# An antibody interface with a Fusarium protein

The target is a protein, or possibly one domain of it, listed as "Chromosome 3, complete genome" from the Fusarium sambucinum species complex.

Target sequence: MPTTSGTVSSFDGGNKITATFVVDGVQCTFNGSFDPPVGDFNSYDAKLDYSDIKQLTTQREFRGKVSSQNLIIDTNNGAKITSHSDKPISPVSQFSGRGSWEHS

Starting antibody Fv, numbered sequentially along each chain: VH: EVQLVESGGGLVQPGGSLRLSCAASGFTVSSYNMVWVRQAPGKGLEWVAFIAGSGPRTYYADTMKGRFTISRDNSKNTLYLQMNSLRAEDTAVYYCTRLDDKTLILDVWGQGTLVTVSS VL: DIQMTQSPSSLSASVGDRVTITCSASSSIKNVYWYQQKPGKSPKPWIYRTSNLASGVPSRFSGSGSGTDFTLTISSLQPEDFATYYCQHRTLLSRTFGQGTKVEIK

Co-folded model of the target and the binder:
């Protein structure tokens, strides 16, 4: 199962996510919205686990959970983002959302 | 000095097979994504095959899929392209090239090796 | 695959001219990569991520664009700039080159 390292940021009061990874020489950025908001944070040691590069395309729904500084995001098609935030994330323990992958 | 040197090109009949080699020096081939690009005489560049620096991931242009296999031997620091079921339209100069980690451009190119497919 | 169409296919220009080459994608993309190739030589990296000059590329070169339309511009053409220029896009699923634009001496 391929894995790569990158970054995750939550901003706009914890409403929005940007996650960035380099996959096989292509920068892949996931932009989306949390529901409910999770609080603002940055992570510079995020990991992306995927089984097929097609998982890293188009719009995806996601679900996840937060515990202190640990974040887990699972997209509806099997990709997983895990990260350790630079500060404690708000008391939200579970969330969902929707986002889109872009390649550059 | 970072360098790529292709070899193994030549004249082959349609339906034949040929294996191209690309020897790398000045860097470790398994640390980079590597690519084969070809150029038919008087024509433009055409992407052929990709191999990831880590793991077994490979990608091919549709017209080569099933006929060509990209591989590497890390102990010899060498990239390969196995070409089977060759056709006249495969006649080209074949370049191996390296995808740079930071800029993501194909930054190092070999001088190329000519493959001619003719009766 | 996303098709990349360069325009013009060839052009003739004089030293000192401003030259603009376009690269059009069949659907929206984020970035293009440009390569320079002289006859009998291997391609060279030229511009990465649309607008960033590769190492050793003179400042008279620039790149721009977004969406489907991208350009490479030479502000004042020099003798060493006569070459063929290729654009390329790259996503996880598509990695095609334009057909090239040949810049020749007038």
């Amino acid at each position: 199962m391929p894995t790569t390292s990158g970054t995750v940021s939550s901003f706009d009061g914890g409403n929005k996510i940007t996650a960035t990874f380099v996959v096989d020489g292509v920068q892949c950025t996931f932009n989306g919205s949390f529901d409910p908001p999770v609080g603002d944070f940055n992570s510079y040691d995020a990991k992306l686990d995927y089984s097929d590069i097609k998982q890293l395309t188009t719009q995806r729904e996601f679900r996840g959970k937060v515990s202190s500084q640990n974040l887990i995001i699972d997209t509806n098609n099997g990709a997983k983002i895990t990260s350790h935030s630079d500060k404690p994330i708000s008391p939200v323990s579970q969330f969902s959302g929707r986002g889109s992958w872009e390649h550059s | 000095e970072v360098q790529l040197v292709e070899s193994g090109g030549g004249l082959v009949q349609p339906g034949g097979s040929l294996r191209l080699s690309c020897a790398a020096s000045g860097f470790t081939v398994s640390s980079y994504n590597m690519v084969w690009v070809r150029q038919a005489p008087g024509k433009g560049l055409e992407w052929v095959a990709f191999i990831a620096g880590s793991g077994p991931r490979t990608y091919y242009a549709d017209t080569m899929k099933g006929r060509f296999t990209i591989s590497r031997d890390n102990s010899k620091n060498t990239l390969y392209l196995q070409m089977n079921s060759l056709r006249a339209e495969d006649t080209a100069v074949y370049y191996c090239t390296r995808l740079d980690d930071k800029t993501l451009i194909l930054d190092v190119w070999g001088q190329g090796t000519l493959v001619t497919v003719s009766s | 695959d996303i098709q990349m169409t360069q325009s013009p296919s060839s052009l003739s220009a004089s030293v000192g001219d401003r030259v603009t080459i376009t690269c059009s994608a069949s659907s929206s993309i984020k970035n293009v990569y440009w390569y320079q190739q002289k006859p009998g030589k291997s391609p060279k990296p030229w511009i990465y991520r649309t607008s960033n000059l590769a190492s050793g590329v003179p400042s008279r070169f620039s790149g721009s664009g977004s969406g489907t339309d991208f350009t490479l511009t030479i502000s004042s053409l020099q003798p060493e700039d006569f070459a063929t220029y290729y654009c390329q896009h790259r996503t996880l699923l598509s990695r095609t080159f334009g057909q090239g634009t040949k810049v020749e001496i007038k």

All structures and effects described here are computed predictions that have not been verified by measurement.

## Around the target's D24–G25 loop

The first design, combining heavy-chain F50L, R57V and L104I with light-chain L93D, is evaluated for binding, and the predicted call is unfavorable against the parent, meaning the best design so far. In the parent, heavy-chain F50 and R57 meet target D24, the arginine through a salt bridge, while heavy-chain L104 rests on target G25 and light-chain L93 on target I53. The variant cannot be placed reliably. Removing the salt bridge or putting a carboxylate beside isoleucine could be costly, but neither is tested alone.

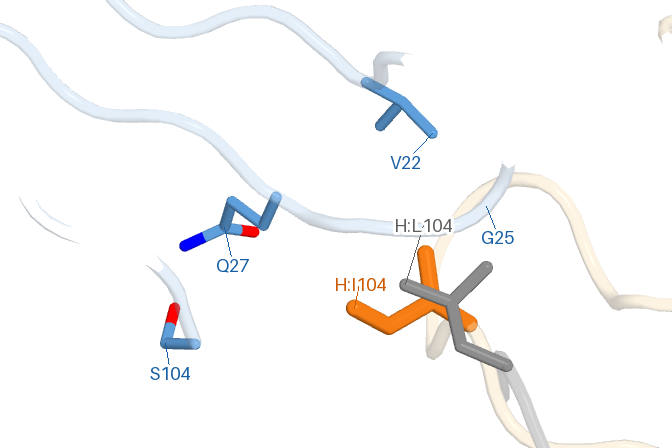
Heavy-chain L104I is shown near target V22, G25, Q27 and S104, with the old side chain gray, the new one orange and target residues blue. Dashes in these pictures mark polar contacts in a single prediction; some don't hold up in repeat predictions, and the text doesn't count them.

The model estimates that heavy-chain L104F boosts binding. This CDR-H3 residue keeps its contact with target G25 and now reaches V22, suggesting that the larger ring covers more nonpolar surface. This design becomes the parent.

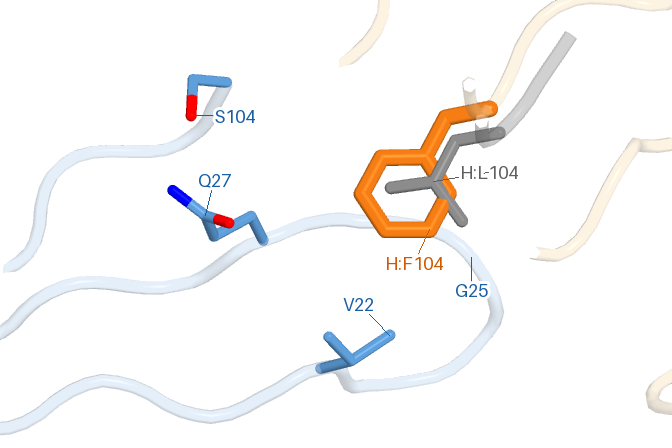
Heavy-chain L104F is shown with target V22, G25, Q27 and S104.

According to the prediction, the light-chain R90M variant binds far worse than the parent. The CDR-L3 arginine only grazes target G25 and V26, yet its replacement leaves no dependable pose. Methionine is also long but lacks charge and hydrogen-bond donors, which may matter beside the loop's backbone.

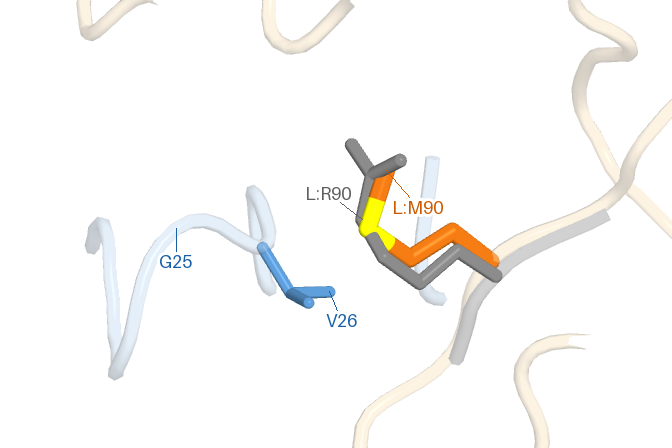
Light-chain R90M is shown with target G25 and V26.

For light-chain R49L, the predicted call is neutral. Neither side chain at this CDR-L2 position holds a steady target contact. Heavy-chain F104 picks up target Q27 without evident benefit, and the parent stays.

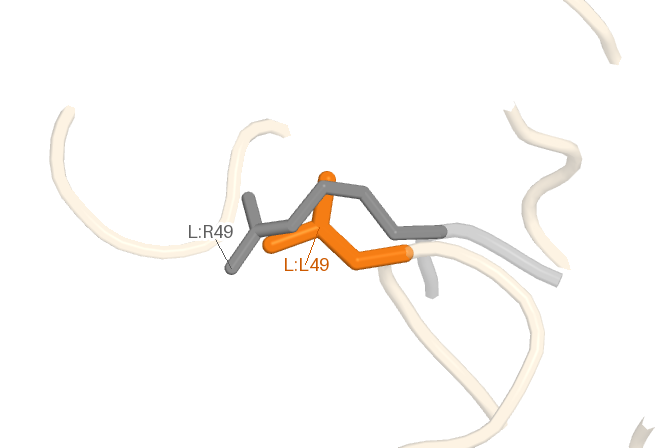
Light-chain R49L is shown, with no target residue near enough to draw.

## From the target's helix to its loop and C-terminus

The model estimates that heavy-chain Y59D with light-chain R49L, R90K and L93F improves binding. Light-chain K90 forms a hydrogen bond to the backbone of target G25, where arginine was only marginally in contact. Light-chain F93 adds target K54 to the I53 and T57 that leucine covered. Light-chain L49 brushes target S104, which gains packing and a hydrogen bond from light-chain N31.

Heavy-chain D59, meanwhile, gives up the tyrosine's hydrogen bond to target D24 and its packing against D24 and I53. The light-chain gains plausibly outweigh that loss, although no single edit can be credited. All four are carried forward in the new parent.

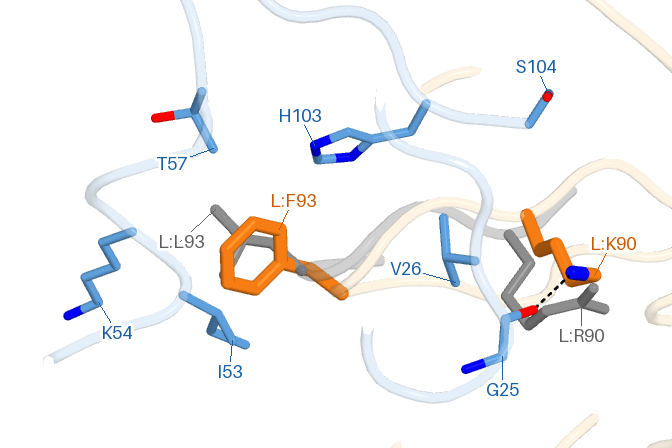
Light-chain L93F and R90K are shown with target G25, V26, I53, K54, T57, H103 and S104.

The heavy-chain F50Y variant is predicted to bind worse than the parent. This CDR-H2 tyrosine still meets target D24 and adds a hydrogen bond to the G25 backbone. Other contacts appear too, but heavy-chain N33 loses target D24, heavy-chain F104 loses target G25, and light-chain N31 loses its hydrogen bond to target S104. Accommodating the hydroxyl seems to shift the interface at a net cost.

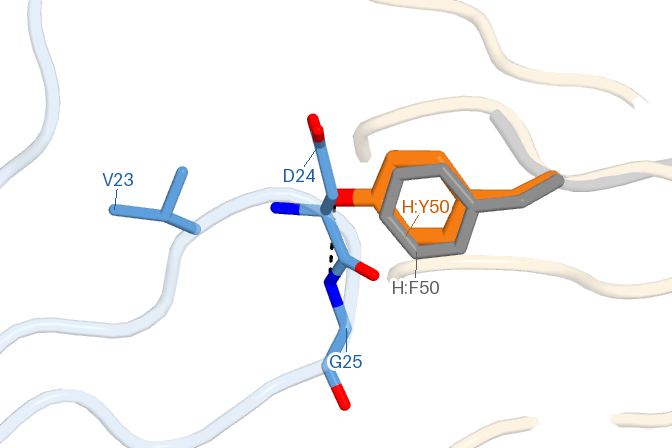
Heavy-chain F50Y is shown with target V23, D24 and G25, the old binder laid onto the new pose.

For heavy-chain L99Y with light-chain Y33E, L92I and F93Y, the computed call is strongly unfavorable. In the parent, heavy-chain L99 meets target G25, light-chain Y33 meets target S104, and light-chain L92 nestles among target V23, V26, C28, I53, L56 and H103. No reliable pose emerges, so the damage cannot be apportioned among added bulk, charge and altered shape.

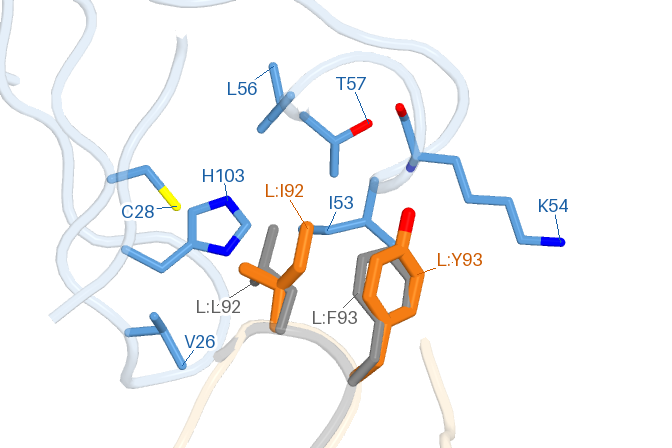
Light-chain L92I and F93Y are shown with target V26, C28, I53, K54, L56, T57 and H103.

## CDR-H3 beside target G25

The model estimates that heavy-chain L99S greatly diminishes binding. Serine loses the leucine's contact with target G25, and a new hydrogen bond from heavy-chain N33 to the target D24 backbone does not compensate. Because glycine has no side chain, the binder probably has to supply the reach and nonpolar surface here.

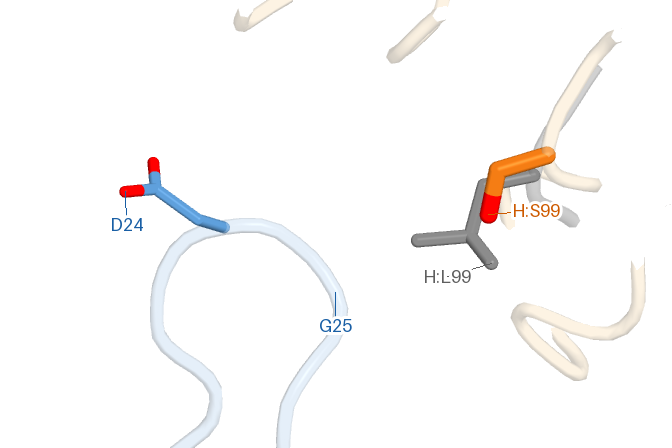
Heavy-chain L99S is shown with target D24 and G25.

According to the prediction, a design with heavy-chain N33K, L99V and F104I and light-chain L92V binds far worse than the parent. The heavy-chain edits alter residues lying against target V22, D24 and G25, while the light-chain edit shortens the leucine in the hydrophobic patch. Three new side chains branch close to the backbone and may fit poorly, but the pose is too uncertain to tell.

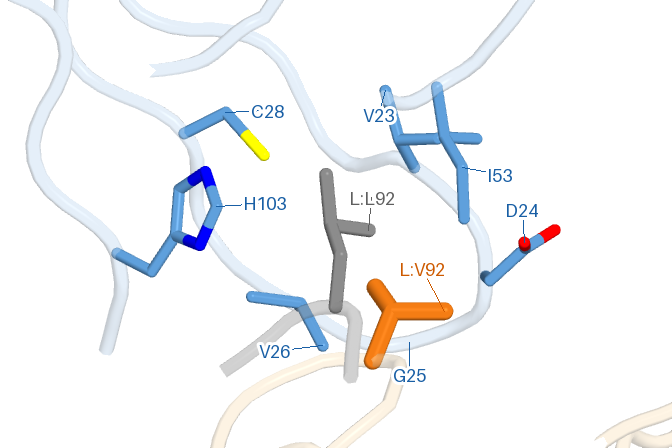
Light-chain L92V is laid onto the earlier pose, with target V23, D24, G25, V26, C28, I53 and H103.

Heavy-chain F104L is evaluated next, and the predicted call is favorable. The restored leucine keeps target V22 and G25 and adds Q27, whereas in the starting design it met only G25. The preference at this position has reversed, perhaps because the four intervening edits change how the target sits against CDR-H3. This design becomes the parent.

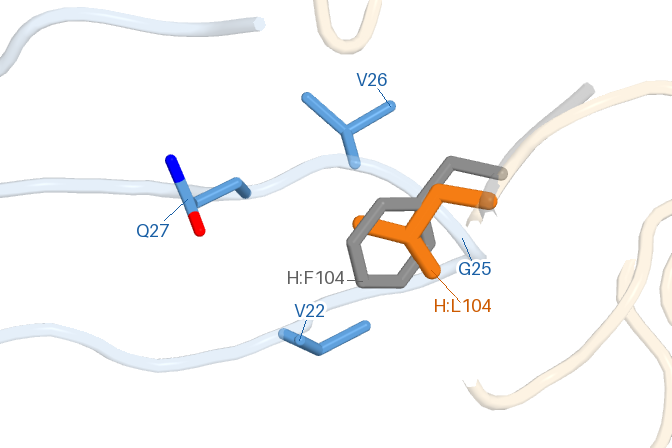
Heavy-chain F104L is shown with target V22, G25, V26 and Q27.

## CDR-L3 and the hydrophobic patch

The model estimates that light-chain F93R sharply diminishes binding. Phenylalanine lies across target I53, K54 and T57, while arginine scarcely reaches I53. Lost nonpolar packing is the likely cause, and a positive charge near target K54 may add to it.

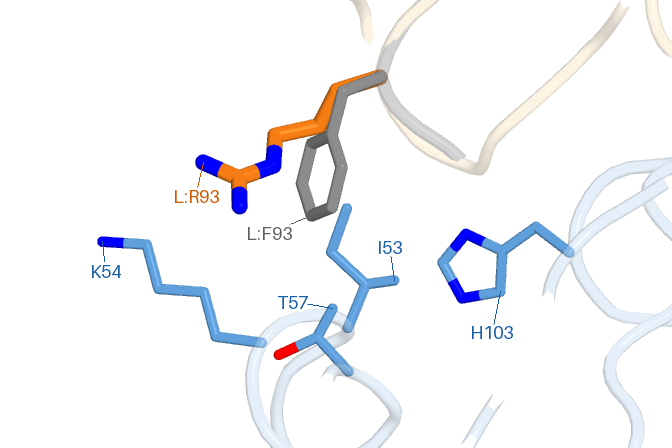
Light-chain F93R is shown with target I53, K54, T57 and H103.

The light-chain H89T variant is expected to bind worse than the parent. Histidine makes a glancing contact with target H103, and threonine has no steady one. So small a change does not readily explain the result.

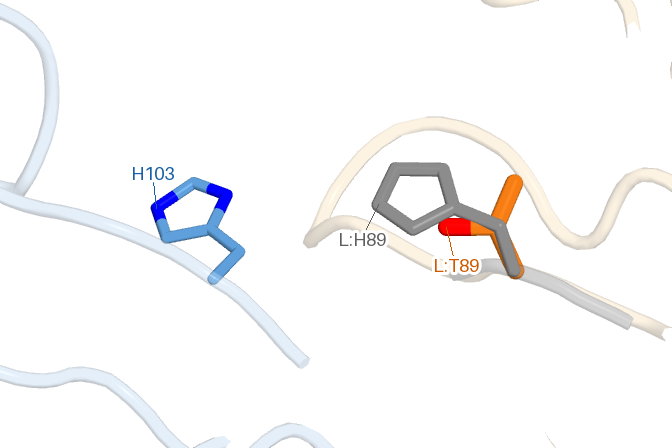
Light-chain H89T is shown with target H103.

For light-chain L92I alone, the predicted call is strongly unfavorable. Isoleucine retains target V26, I53 and H103 but loses V23, C28, L56 and the backbone hydrogen bond to H103. Heavy-chain N33 and L104 also lose target D24 and G25, respectively. Since leucine and isoleucine are isomers, the patch appears to select for shape as well as hydrophobicity.

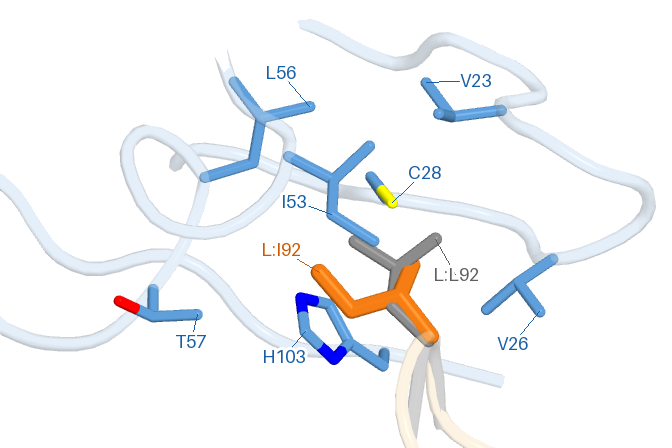
Light-chain L92I is shown with target V23, V26, C28, I53, L56, T57 and H103.

## The patch and its flanks

The model estimates that heavy-chain F50I weakens binding. Isoleucine still meets target D24, but heavy-chain N33 and R57 stop packing there. The arginine also leaves target I53 and turns toward target P2 and Y50. Together with the tyrosine result, this suggests that a plain phenyl ring best organizes the neighboring side chains.

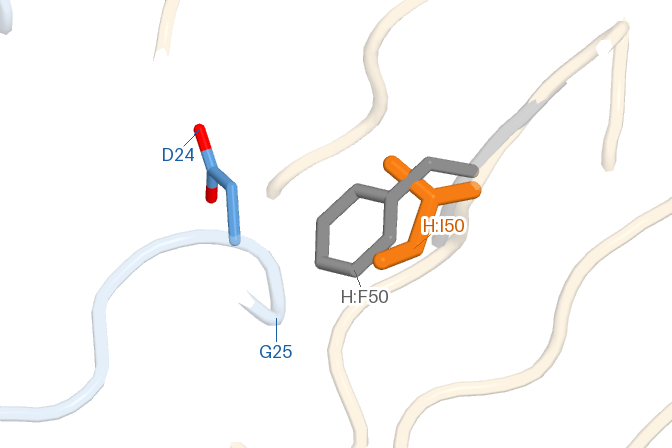
Heavy-chain F50I is shown with target D24 and G25, the old binder laid onto the new pose.

According to the prediction, the heavy-chain L99S variant, now carrying heavy-chain L104, binds worse than the parent. Serine only skims target G25, although light-chain K90 gains target V26. The penalty is smaller than before, but both results point to a need for leucine's reach.

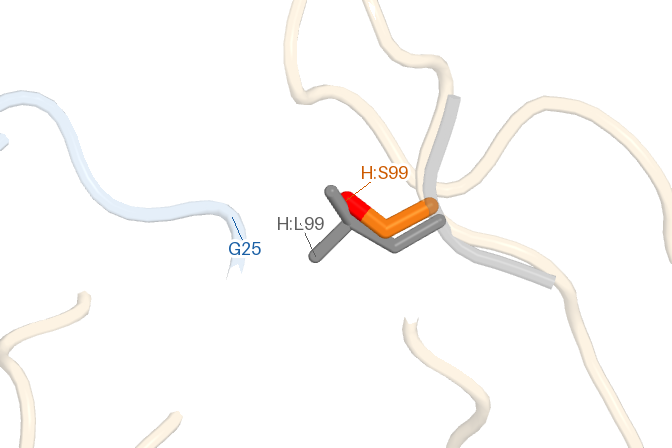
Heavy-chain L99S is shown with target G25.

For heavy-chain F50R with light-chain K90L, L92V and F93K, the computed call is strongly unfavorable. These edits remove the rings against target D24 and I53, the side-chain donor to target G25, and the leucine in the patch. Any could contribute, and there is no trustworthy pose to distinguish them.

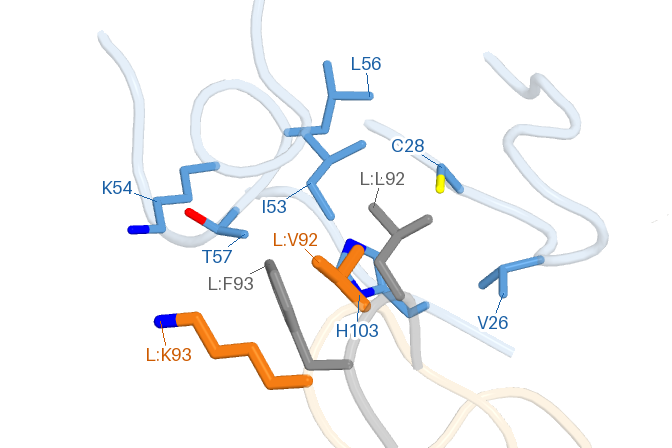
Light-chain L92V and F93K are laid onto the earlier pose, with target V26, C28, I53, K54, L56, T57 and H103.

The model estimates that heavy-chain N33A and L99N with light-chain T91F and L92Q greatly diminish binding. Two packing leucines become polar amides, the side chain against target D24 shrinks, and a ring replaces the threonine against target H103. The variant has no settled pose, though the earlier single edits make the lost leucines plausible causes.

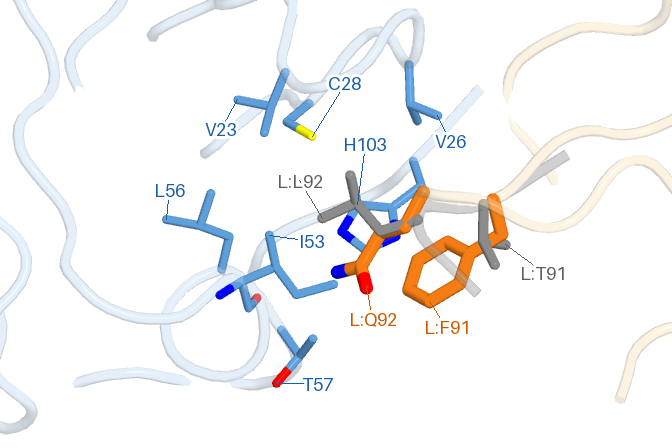
Light-chain L92Q and T91F are laid onto the earlier pose, with target V23, V26, C28, I53, L56, T57 and H103.

The light-chain L49E variant is predicted to bind far worse than the parent. Leucine lightly touches target Q27 and S104, while glutamate holds no steady contact. Light-chain F93 and R95 gain contacts, but heavy-chain N33, R57 and L104 lose target D24, I53 and G25, respectively. Since arginine and leucine fared alike here, negative charge may be the problem, perhaps through repulsion from the target's C-terminal end.

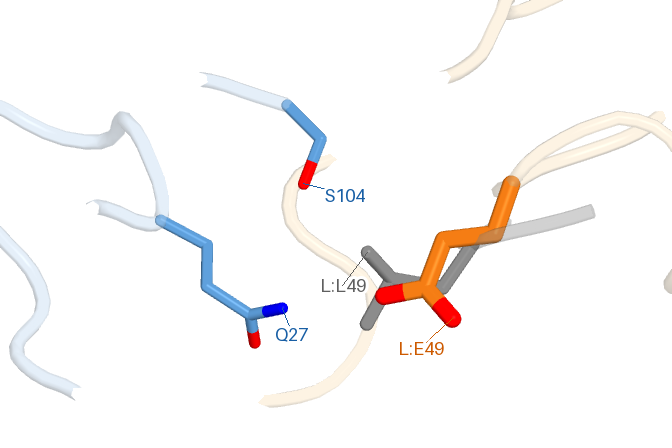
Light-chain L49E is shown with target Q27 and S104.

## What the target wants from a binder

The best design overall carries heavy-chain Y59D and light-chain R49L, R90K and L93F, with heavy-chain position 104 back at leucine. It is predicted to bind far better than the start, and its interface is modelled with confidence.

Final sequence: VH: EVQLVESGGGLVQPGGSLRLSCAASGFTVSSYNMVWVRQAPGKGLEWVAFIAGSGPRTDYADTMKGRFTISRDNSKNTLYLQMNSLRAEDTAVYYCTRLDDKTLILDVWGQGTLVTVSS VL: DIQMTQSPSSLSASVGDRVTITCSASSSIKNVYWYQQKPGKSPKPWIYLTSNLASGVPSRFSGSGSGTDFTLTISSLQPEDFATYYCQHKTLFSRTFGQGTKVEIK

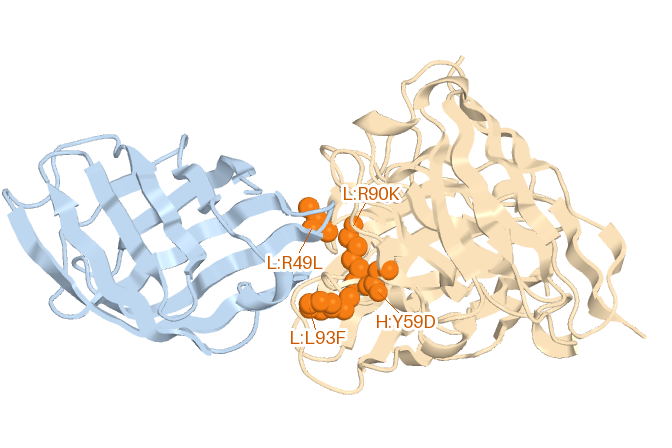
The whole final complex is shown with the target pale blue, the binder pale orange and side chains that differ from the start as orange spheres.

The predictions favor an interface centered on CDR-L3. Light-chain position 92 wants leucine in the hydrophobic patch, position 93 a phenylalanine across target I53, K54 and T57, and position 90 a positively charged donor, such as lysine, near the target G25 backbone. Light-chain N31, Y33 and T91 extend the interface over target H103 and S104.

Around the target's D24–G25 loop, the predictions favor heavy-chain F50 and L99, with heavy-chain N33 and the salt-bridging R57 retained against target D24. Heavy-chain position 104 suits leucine or phenylalanine depending on the surrounding edits, with leucine preferred in the final setting.

They disfavor an isoleucine at light-chain 92, arginine at light-chain 93, loss of charge at light-chain 90, threonine at light-chain 89 and an acid at light-chain 49. On the heavy chain, they argue against a small polar residue at 99 and against replacing or hydroxylating the ring at 50, even when that adds a hydrogen bond.